What the SipL SPOCS domain asks of a nanobody

How does a nanobody hold a surface that is greasy in the middle and charged at the edges? That is the problem posed by the target here, a SipL SPOCS domain-containing protein from a viral metagenome. Its strands offer nonpolar side chains beside an arginine, while nearby loops and a helix carry acids. A binder has to bury the first kind of surface and answer the charges of the second. Every structure and every outcome below is computed, not measured.

The target's sequence: MNKTRKDKKDDLPVIYEPYMKSVLTTKVLLSITEVGKNIKQNLEKVIVSKTEDRCIVEGYIKPESVNILTYSAGKVHNGHIEFHITYECMVCHPVDGMLIECYCKTITKAGIHAEVVDKNKNIPIIVFIARDHHINNHMFDKVVDNSKLVVRVIGVRFELYDPNICVIGTLKNIVL

The starting nanobody, 112 residues long: EVQLVESGGGLVQAGGSLRLSCVASGIKFSRYALAWYRQPPGNERDWVATIAYDFTRFADSVKGRFTVSRDNAKNTLYLQMNSLEPEDTATYYCWDELKKIWGQGTLVTVSS

The predicted pose of the binder on its target:
């Protein structure tokens, strides 16, 4: 009986929906004309416009996931009113070592560009898999357009308002 | 309306340096899949360099001599070419790999 023991990290589940519920705070300014019977809706529209389908400091914010929990009494500022808001949302922030499922979109001389696609067809993560990290890797050479891949994260990059998180990863499997 | 315009090409002696620029207008560059290609006279376009966000990769023929970078505020992609050789003579193109947009090209001629 000869079993190869796997590293504990290799047993981690593949992440298909890389979101975590988060509670965040922000400041919102409304003009006096926006303060009225629909104040919560107006506050939510401002937060959505600054957060959903893009990166904030915390990570990528899933579209249609922002929900205000509480908001402060307003503070007057020269024709504007400042509110302090506590809201919840779904945040994508992959970390090194994570296993993610993605789809090959472009194969180039530099490597493979792939996308993580959530259940709502949003693309929170784009993936780059470098060719020169996969020397003598026959599996890498078998990847074709639209191949479903499992990738281990080795680097994460994004900036405020980026449309996606950028991941550098290593190819671990082609899913059949 | 999307345009990529390369500039900085010209005639240079072997061992010299040039810096190429590619400016995008009417659209922002992808932040993670920009490349330089070159087409030597009478040949097909060959890959030169790629920048994926802050990760760079180079063709073996230019490693150690060329660097690639970008300035997001100016929506500009750069290629710094050092220690130029006559074999580097080509029309150089920028490419947004995800948007699949080519530039117009800029000619680099390296004399012996």

Numbering simply runs along each chain as shown. In the starting model, the binder's R31 and Y32 (CDR1), A52, Y53, D54, F55 and R57 (CDR2), and E97 and L98 (CDR3) meet the target, helped by the framework residue W47. The nonpolar patch includes the target's I126, F128, A130, C166 and I168. The charges around it include the target's R157, E159, D162 and D132.

What does the replacement Y32W do in CDR1? In the starting design, which is the first current lead, Y32 rests against the target's I126 and C166.

Prediction: the mutant ranks worse, and the current lead stays. W32 reaches more of the nonpolar patch, adding the target's F128 and I168, but the binder's Y53 loses its hydrogen bond to the target's D162. Perhaps the larger ring crowds its neighbors.

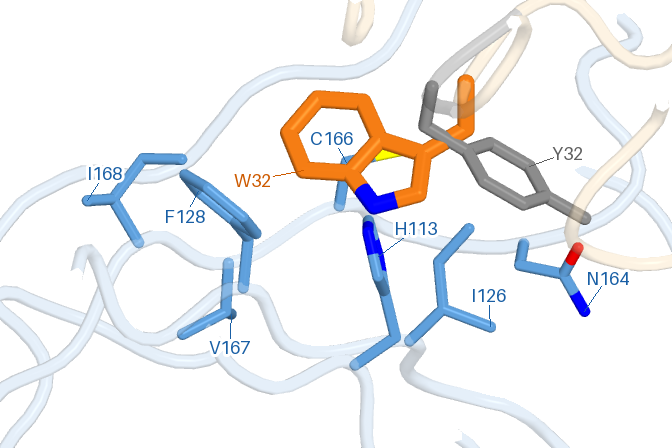
Y32W, with the old side chain in gray, the new one in orange and the target's I126, F128, C166 and I168 among the residues in blue. Only one of the repeated predictions is pictured each time, with dashes for its possible hydrogen bonds; the text follows the consensus of the predictions, so the two can differ.

What if CDR2 carries a positive charge at position 55, through F55R? F55 lies against the target's R157 and I168.

Prediction: this mutant is a far poorer predicted binder, so the lead is unchanged. The model gives no reliable placement from which to read new contacts. A likely reason is charge: the replacement sets one arginine near another, the target's R157.

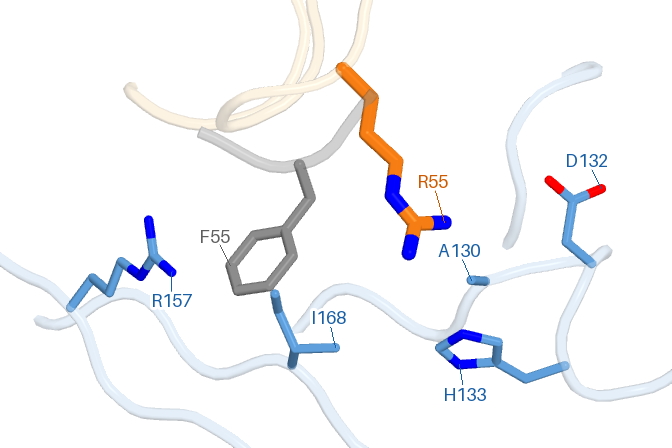
F55R beside the target's R157 and I168, with A130, D132 and H133 also drawn.

Can an aromatic side chain stand in for a charged one in CDR1? The replacement is R31Y, and R31 forms salt bridges with the target's E159 and D162.

Prediction: the mutant comes out far behind, and the lead is kept. No trustworthy pose emerges. Tyrosine has no positive charge to offer the two acids, which probably matters here.

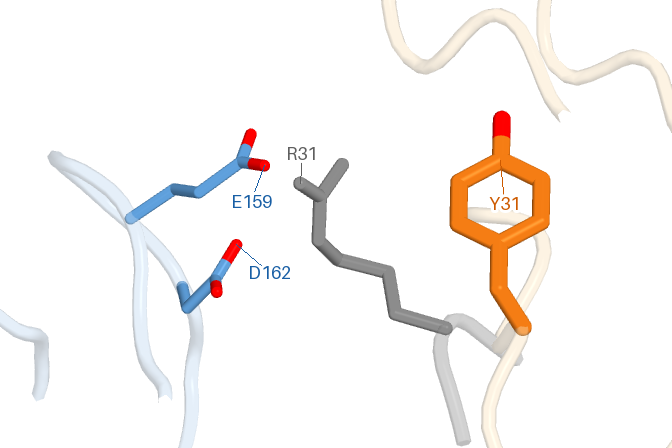
R31Y facing the target's E159 and D162.

What happens when R57Y in CDR2 and E97G in CDR3 are made together? R57 touches the target's F128 and A130, pairs with D132 and hydrogen-bonds to H133. E97 touches the target's T108 and hydrogen-bonds to H113.

Prediction: the double mutant is expected to destabilize the complex severely, and it is dropped. The model is too unsure to show what replaces the old contacts. Either replacement, or both, could be responsible; this mutant alone cannot say.

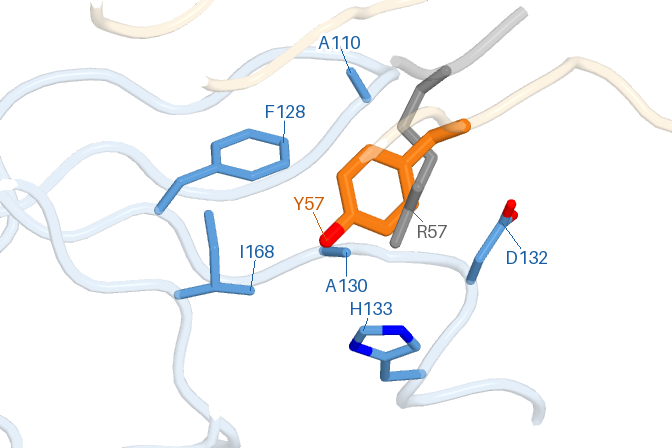
R57Y near the target's F128, A130, D132 and H133.

Does Y53 in CDR2 need to be a tyrosine, or will Y53L do? Y53 lies against the target's R157, F158, E159 and C166, and its side chain hydrogen-bonds to D162 and to the backbone of E159.

Prediction: Y53L ranks far worse, leaving the lead in place. Again there is no dependable pose. Leucine is nonpolar but cannot make side-chain hydrogen bonds, a plausible cause of the loss.

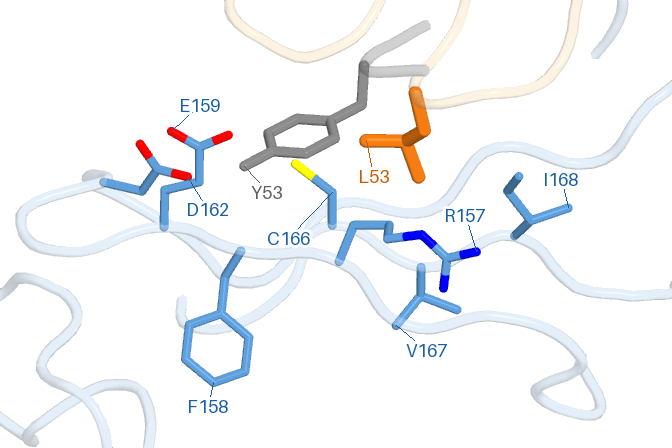
Y53L among the target's R157, F158, E159, D162 and C166.

How does CDR3 take a tyrosine at position 97? In E97Y, the outgoing glutamate touches the target's T108 and hydrogen-bonds to H113.

Prediction: the mutant is a far poorer predicted binder and is not carried forward. Its new contacts cannot be read with confidence. Tyrosine is much bulkier than glutamate, so lack of room is one possible reason.

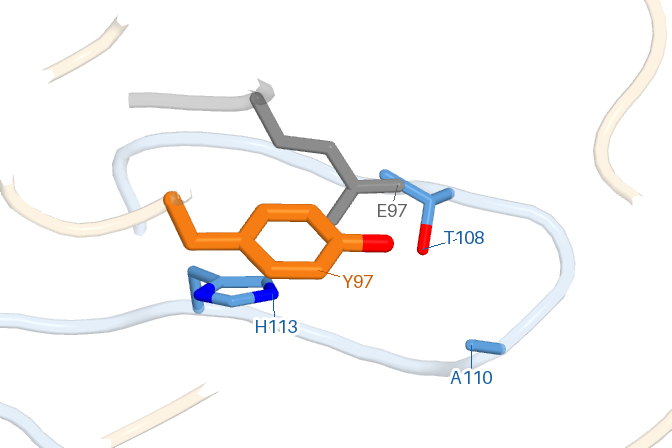
E97Y close to the target's T108, A110 and H113.

What if the arginine at position 57 gives way to a purely nonpolar ring, R57F? R57 still has its salt bridge with the target's D132, its hydrogen bond to H133 and its contacts with F128 and A130.

Prediction: the mutant is predicted to stabilize the complex, and it becomes the current lead. F57 keeps touching the target's F128 and A130, and also meets H133. Elsewhere, the binder's D46 gains a salt bridge with the target's K109. A nonpolar ring probably suits F128 and A130 well enough to outweigh the lost charge pair.

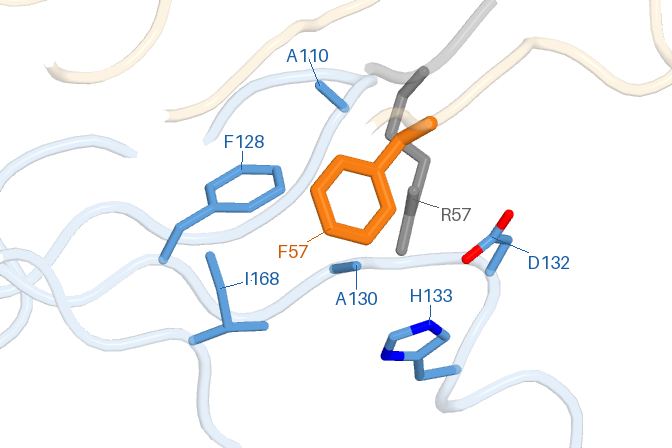
R57F against the target's F128 and A130, with D132 and H133 nearby.

And E97G by itself, in this new lead? E97 now touches only the target's H113.

Prediction: the mutant comes out far behind, so the lead with F57 remains. No confident placement results. Glycine has no side chain to reach the target, which likely contributes. Here the glycine alone is enough for a large predicted loss.

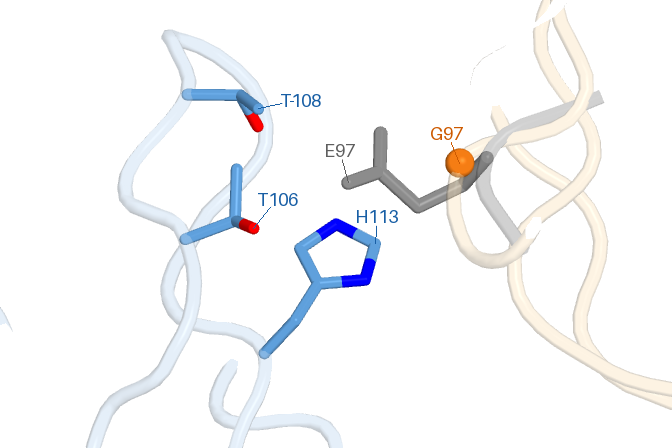
E97G near the target's T106, T108 and H113.

Could position 55 use a larger aromatic side chain, F55W? As before, F55 sits on the target's R157 and I168.

Prediction: the mutant comes out ahead and becomes the current lead. W55 keeps both contacts and adds the target's G155 and V167. The likely gain is size: a broader ring covers more of this surface.

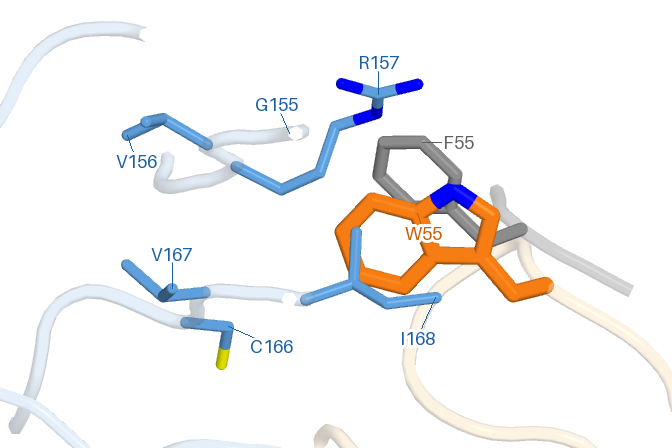
F55W over the target's G155, R157, V167 and I168.

What does a smaller, polar side chain do at position 32, in Y32Q? In this lead, Y32 touches the target's H113, I126, F128 and C166, and hydrogen-bonds to H113 and to the backbone of V127 and F128.

Prediction: the mutant is level with the lead, which stays. That is surprising, because Q32 keeps little more than a slight brush with the target's I126. The contacts do not explain why so much can go at so little predicted cost.

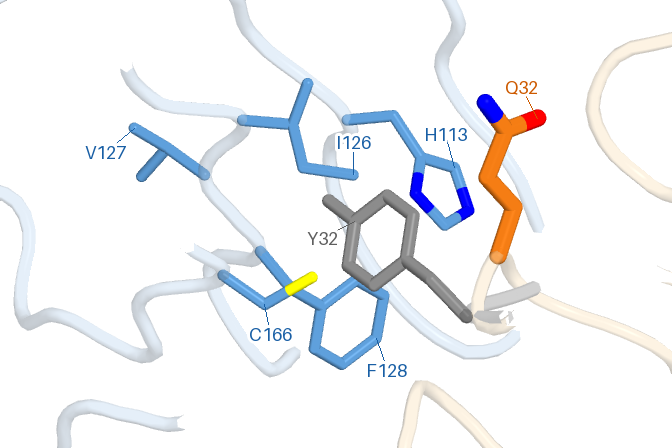
Y32Q beside the target's H113, I126, V127, F128 and C166.

What does a little more nonpolar bulk do in CDR2, through A52V? A52 touches the target's F128.

Prediction: A52V is a better predicted binder and becomes the current lead. V52 still meets F128, while the binder's F57 now also reaches the target's I168. Valine probably fills the space beside these nonpolar residues better than alanine.

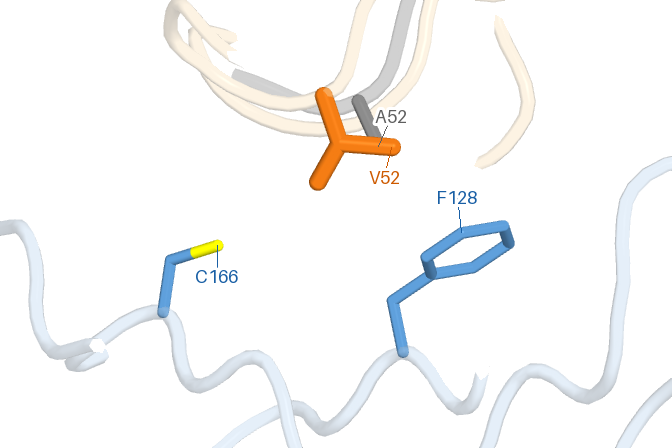
A52V next to the target's F128 and C166.

Does the hydroxyl of Y32 matter? Y32F removes it. Y32 hydrogen-bonds to the target's H113 and to the backbone of V127, and touches H113, I126, F128 and C166.

Prediction: there is no real change, and the lead is kept. F32 holds on to the target's I126 and C166 but gives up the hydrogen bonds. They seem to add little to the predicted binding.

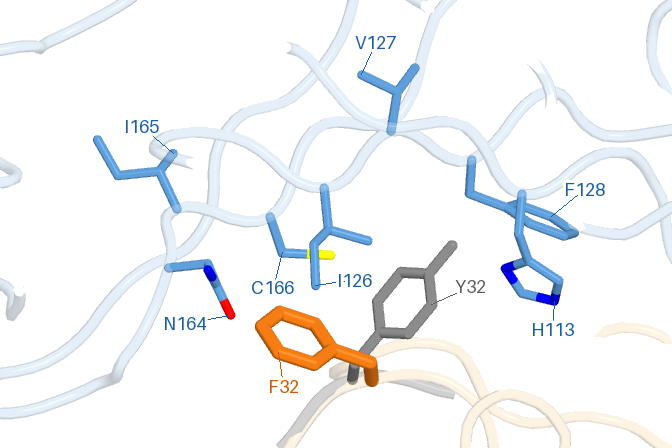
Y32F by the target's H113, I126, V127, F128 and C166.

What of the reverse at position 57, adding a hydroxyl with F57Y? F57 touches the target's F128, A130 and I168.

Prediction: this mutant ranks about equal to the lead, which remains. Y57 keeps F128 and A130, and the binder's V52 picks up the contact with I168. The ring appears to matter more than the added hydroxyl.

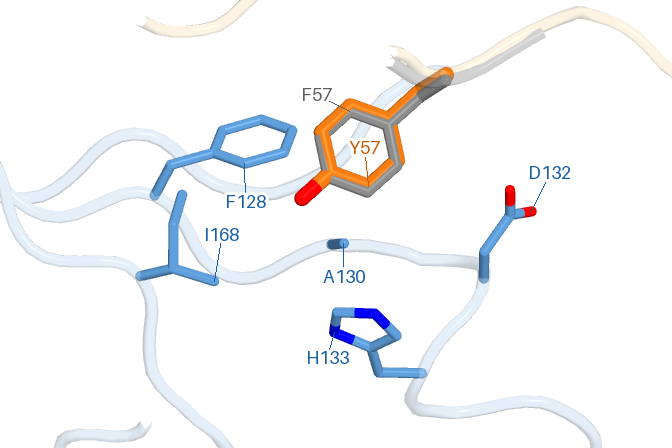
F57Y near the target's F128, A130 and I168.

What if Y32N and K100P are combined? Y32 has the contacts just described, and K100 in CDR3 hydrogen-bonds to the target's T106.

Prediction: the pair makes no clear difference, so the lead stands. N32 has only a glancing contact with the target's I126, and P100 has no lasting one. Meanwhile the binder's E97 gains a hydrogen bond to the target's T108, which may compensate in part. The separate effects remain unknown.

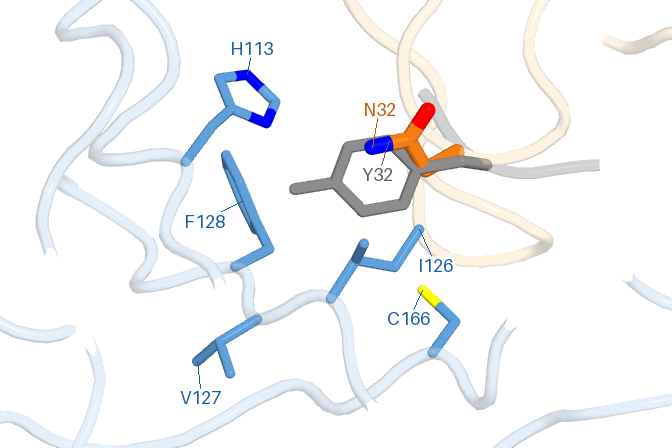
Y32N beside the target's H113, I126, V127, F128 and C166.

Can position 52 be polar? V52Q tests this where V52 meets the target's F128.

Prediction: the mutant is predicted to destabilize the complex, and the lead is unchanged. Q52 touches F128 and C166, yet the binder's Y32 loses its contacts with the target's H113. A polar side chain is probably a poor match for this nonpolar spot.

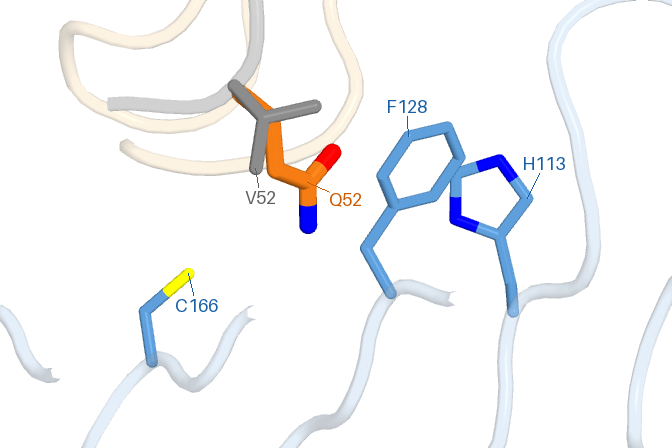
V52Q by the target's F128 and C166, with H113 also drawn.

How does the lead respond to Y53R together with F57L? Y53 touches the target's R157, F158, E159 and C166 and hydrogen-bonds to D162 and the backbone of E159; F57 touches F128, A130 and I168.

Prediction: the double mutant ranks far worse and is set aside. R53 forms a salt bridge with the target's D162 but loses F158 and E159, while L57 still touches F128 and A130. Placing R53 against the target's R157 brings like charges together, a possible cause, though the two replacements cannot be separated.

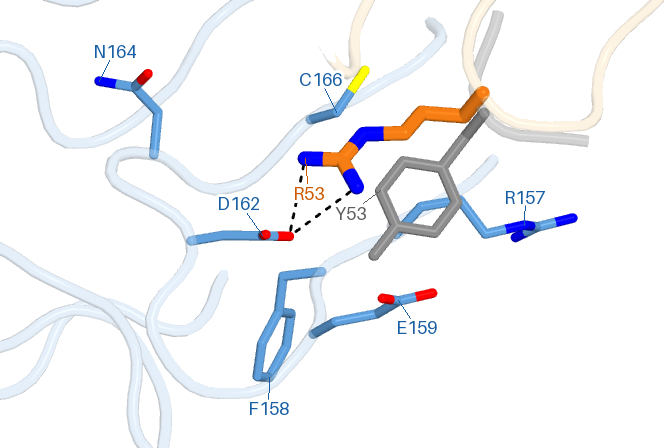
Y53R among the target's R157, F158, E159, D162 and C166.

Last, what do R31K and E97H do together? R31 pairs with the target's E159 and D162, and E97 touches H113.

Prediction: the double mutant comes out ahead and becomes the current lead. K31 keeps both salt bridges, and H97 touches the target's T106 as well as H113. Retained charge at 31 and the wider contact at 97 both fit the result, but neither can claim the gain alone.

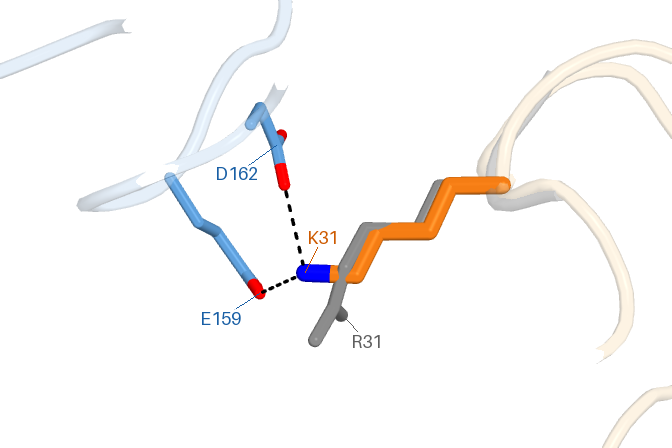
R31K facing the target's E159 and D162.

This last mutant is the best design overall, and it ranks far better than the start. It carries R31K, A52V, F55W, R57F and E97H: EVQLVESGGGLVQAGGSLRLSCVASGIKFSKYALAWYRQPPGNERDWVATIVYDWTFFADSVKGRFTVSRDNAKNTLYLQMNSLEPEDTATYYCWDHLKKIWGQGTLVTVSS

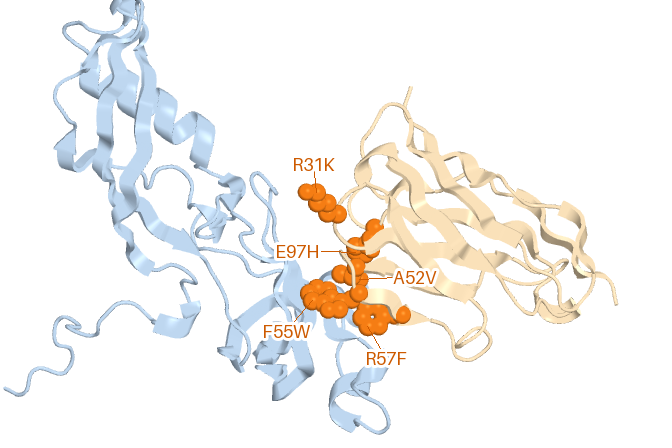
The whole final complex, with the target in pale blue, the binder in pale orange and the side chains that differ from the start as orange spheres.

So what does this target want from a binder? The predictions favor a positive charge at position 31, facing the target's E159 and D162; lysine and arginine both keep those salt bridges, while tyrosine fares badly. They favor tyrosine at 53, where leucine fails and arginine fails in company with another change. At 55 they favor a broad aromatic side chain over arginine, next to the target's R157. At 52 a small nonpolar side chain does best, with valine ahead of both alanine and glutamine. At 57 an aromatic ring suits the target's F128 and A130, with or without a hydroxyl; leucine there was tried only alongside Y53R, so its own effect is open.

Position 97 is sensitive: glycine and tyrosine both fare badly, and histidine looks acceptable, though it was tried only together with R31K. Position 32 is forgiving of phenylalanine and glutamine, but not of tryptophan's bulk. The binder's D54, paired with the target's R157, and W47, against K109 and A110, also belong to the interface but were never varied. One weak point remains: the binder's D60 lies close to the target's D132, and like charges are best avoided there.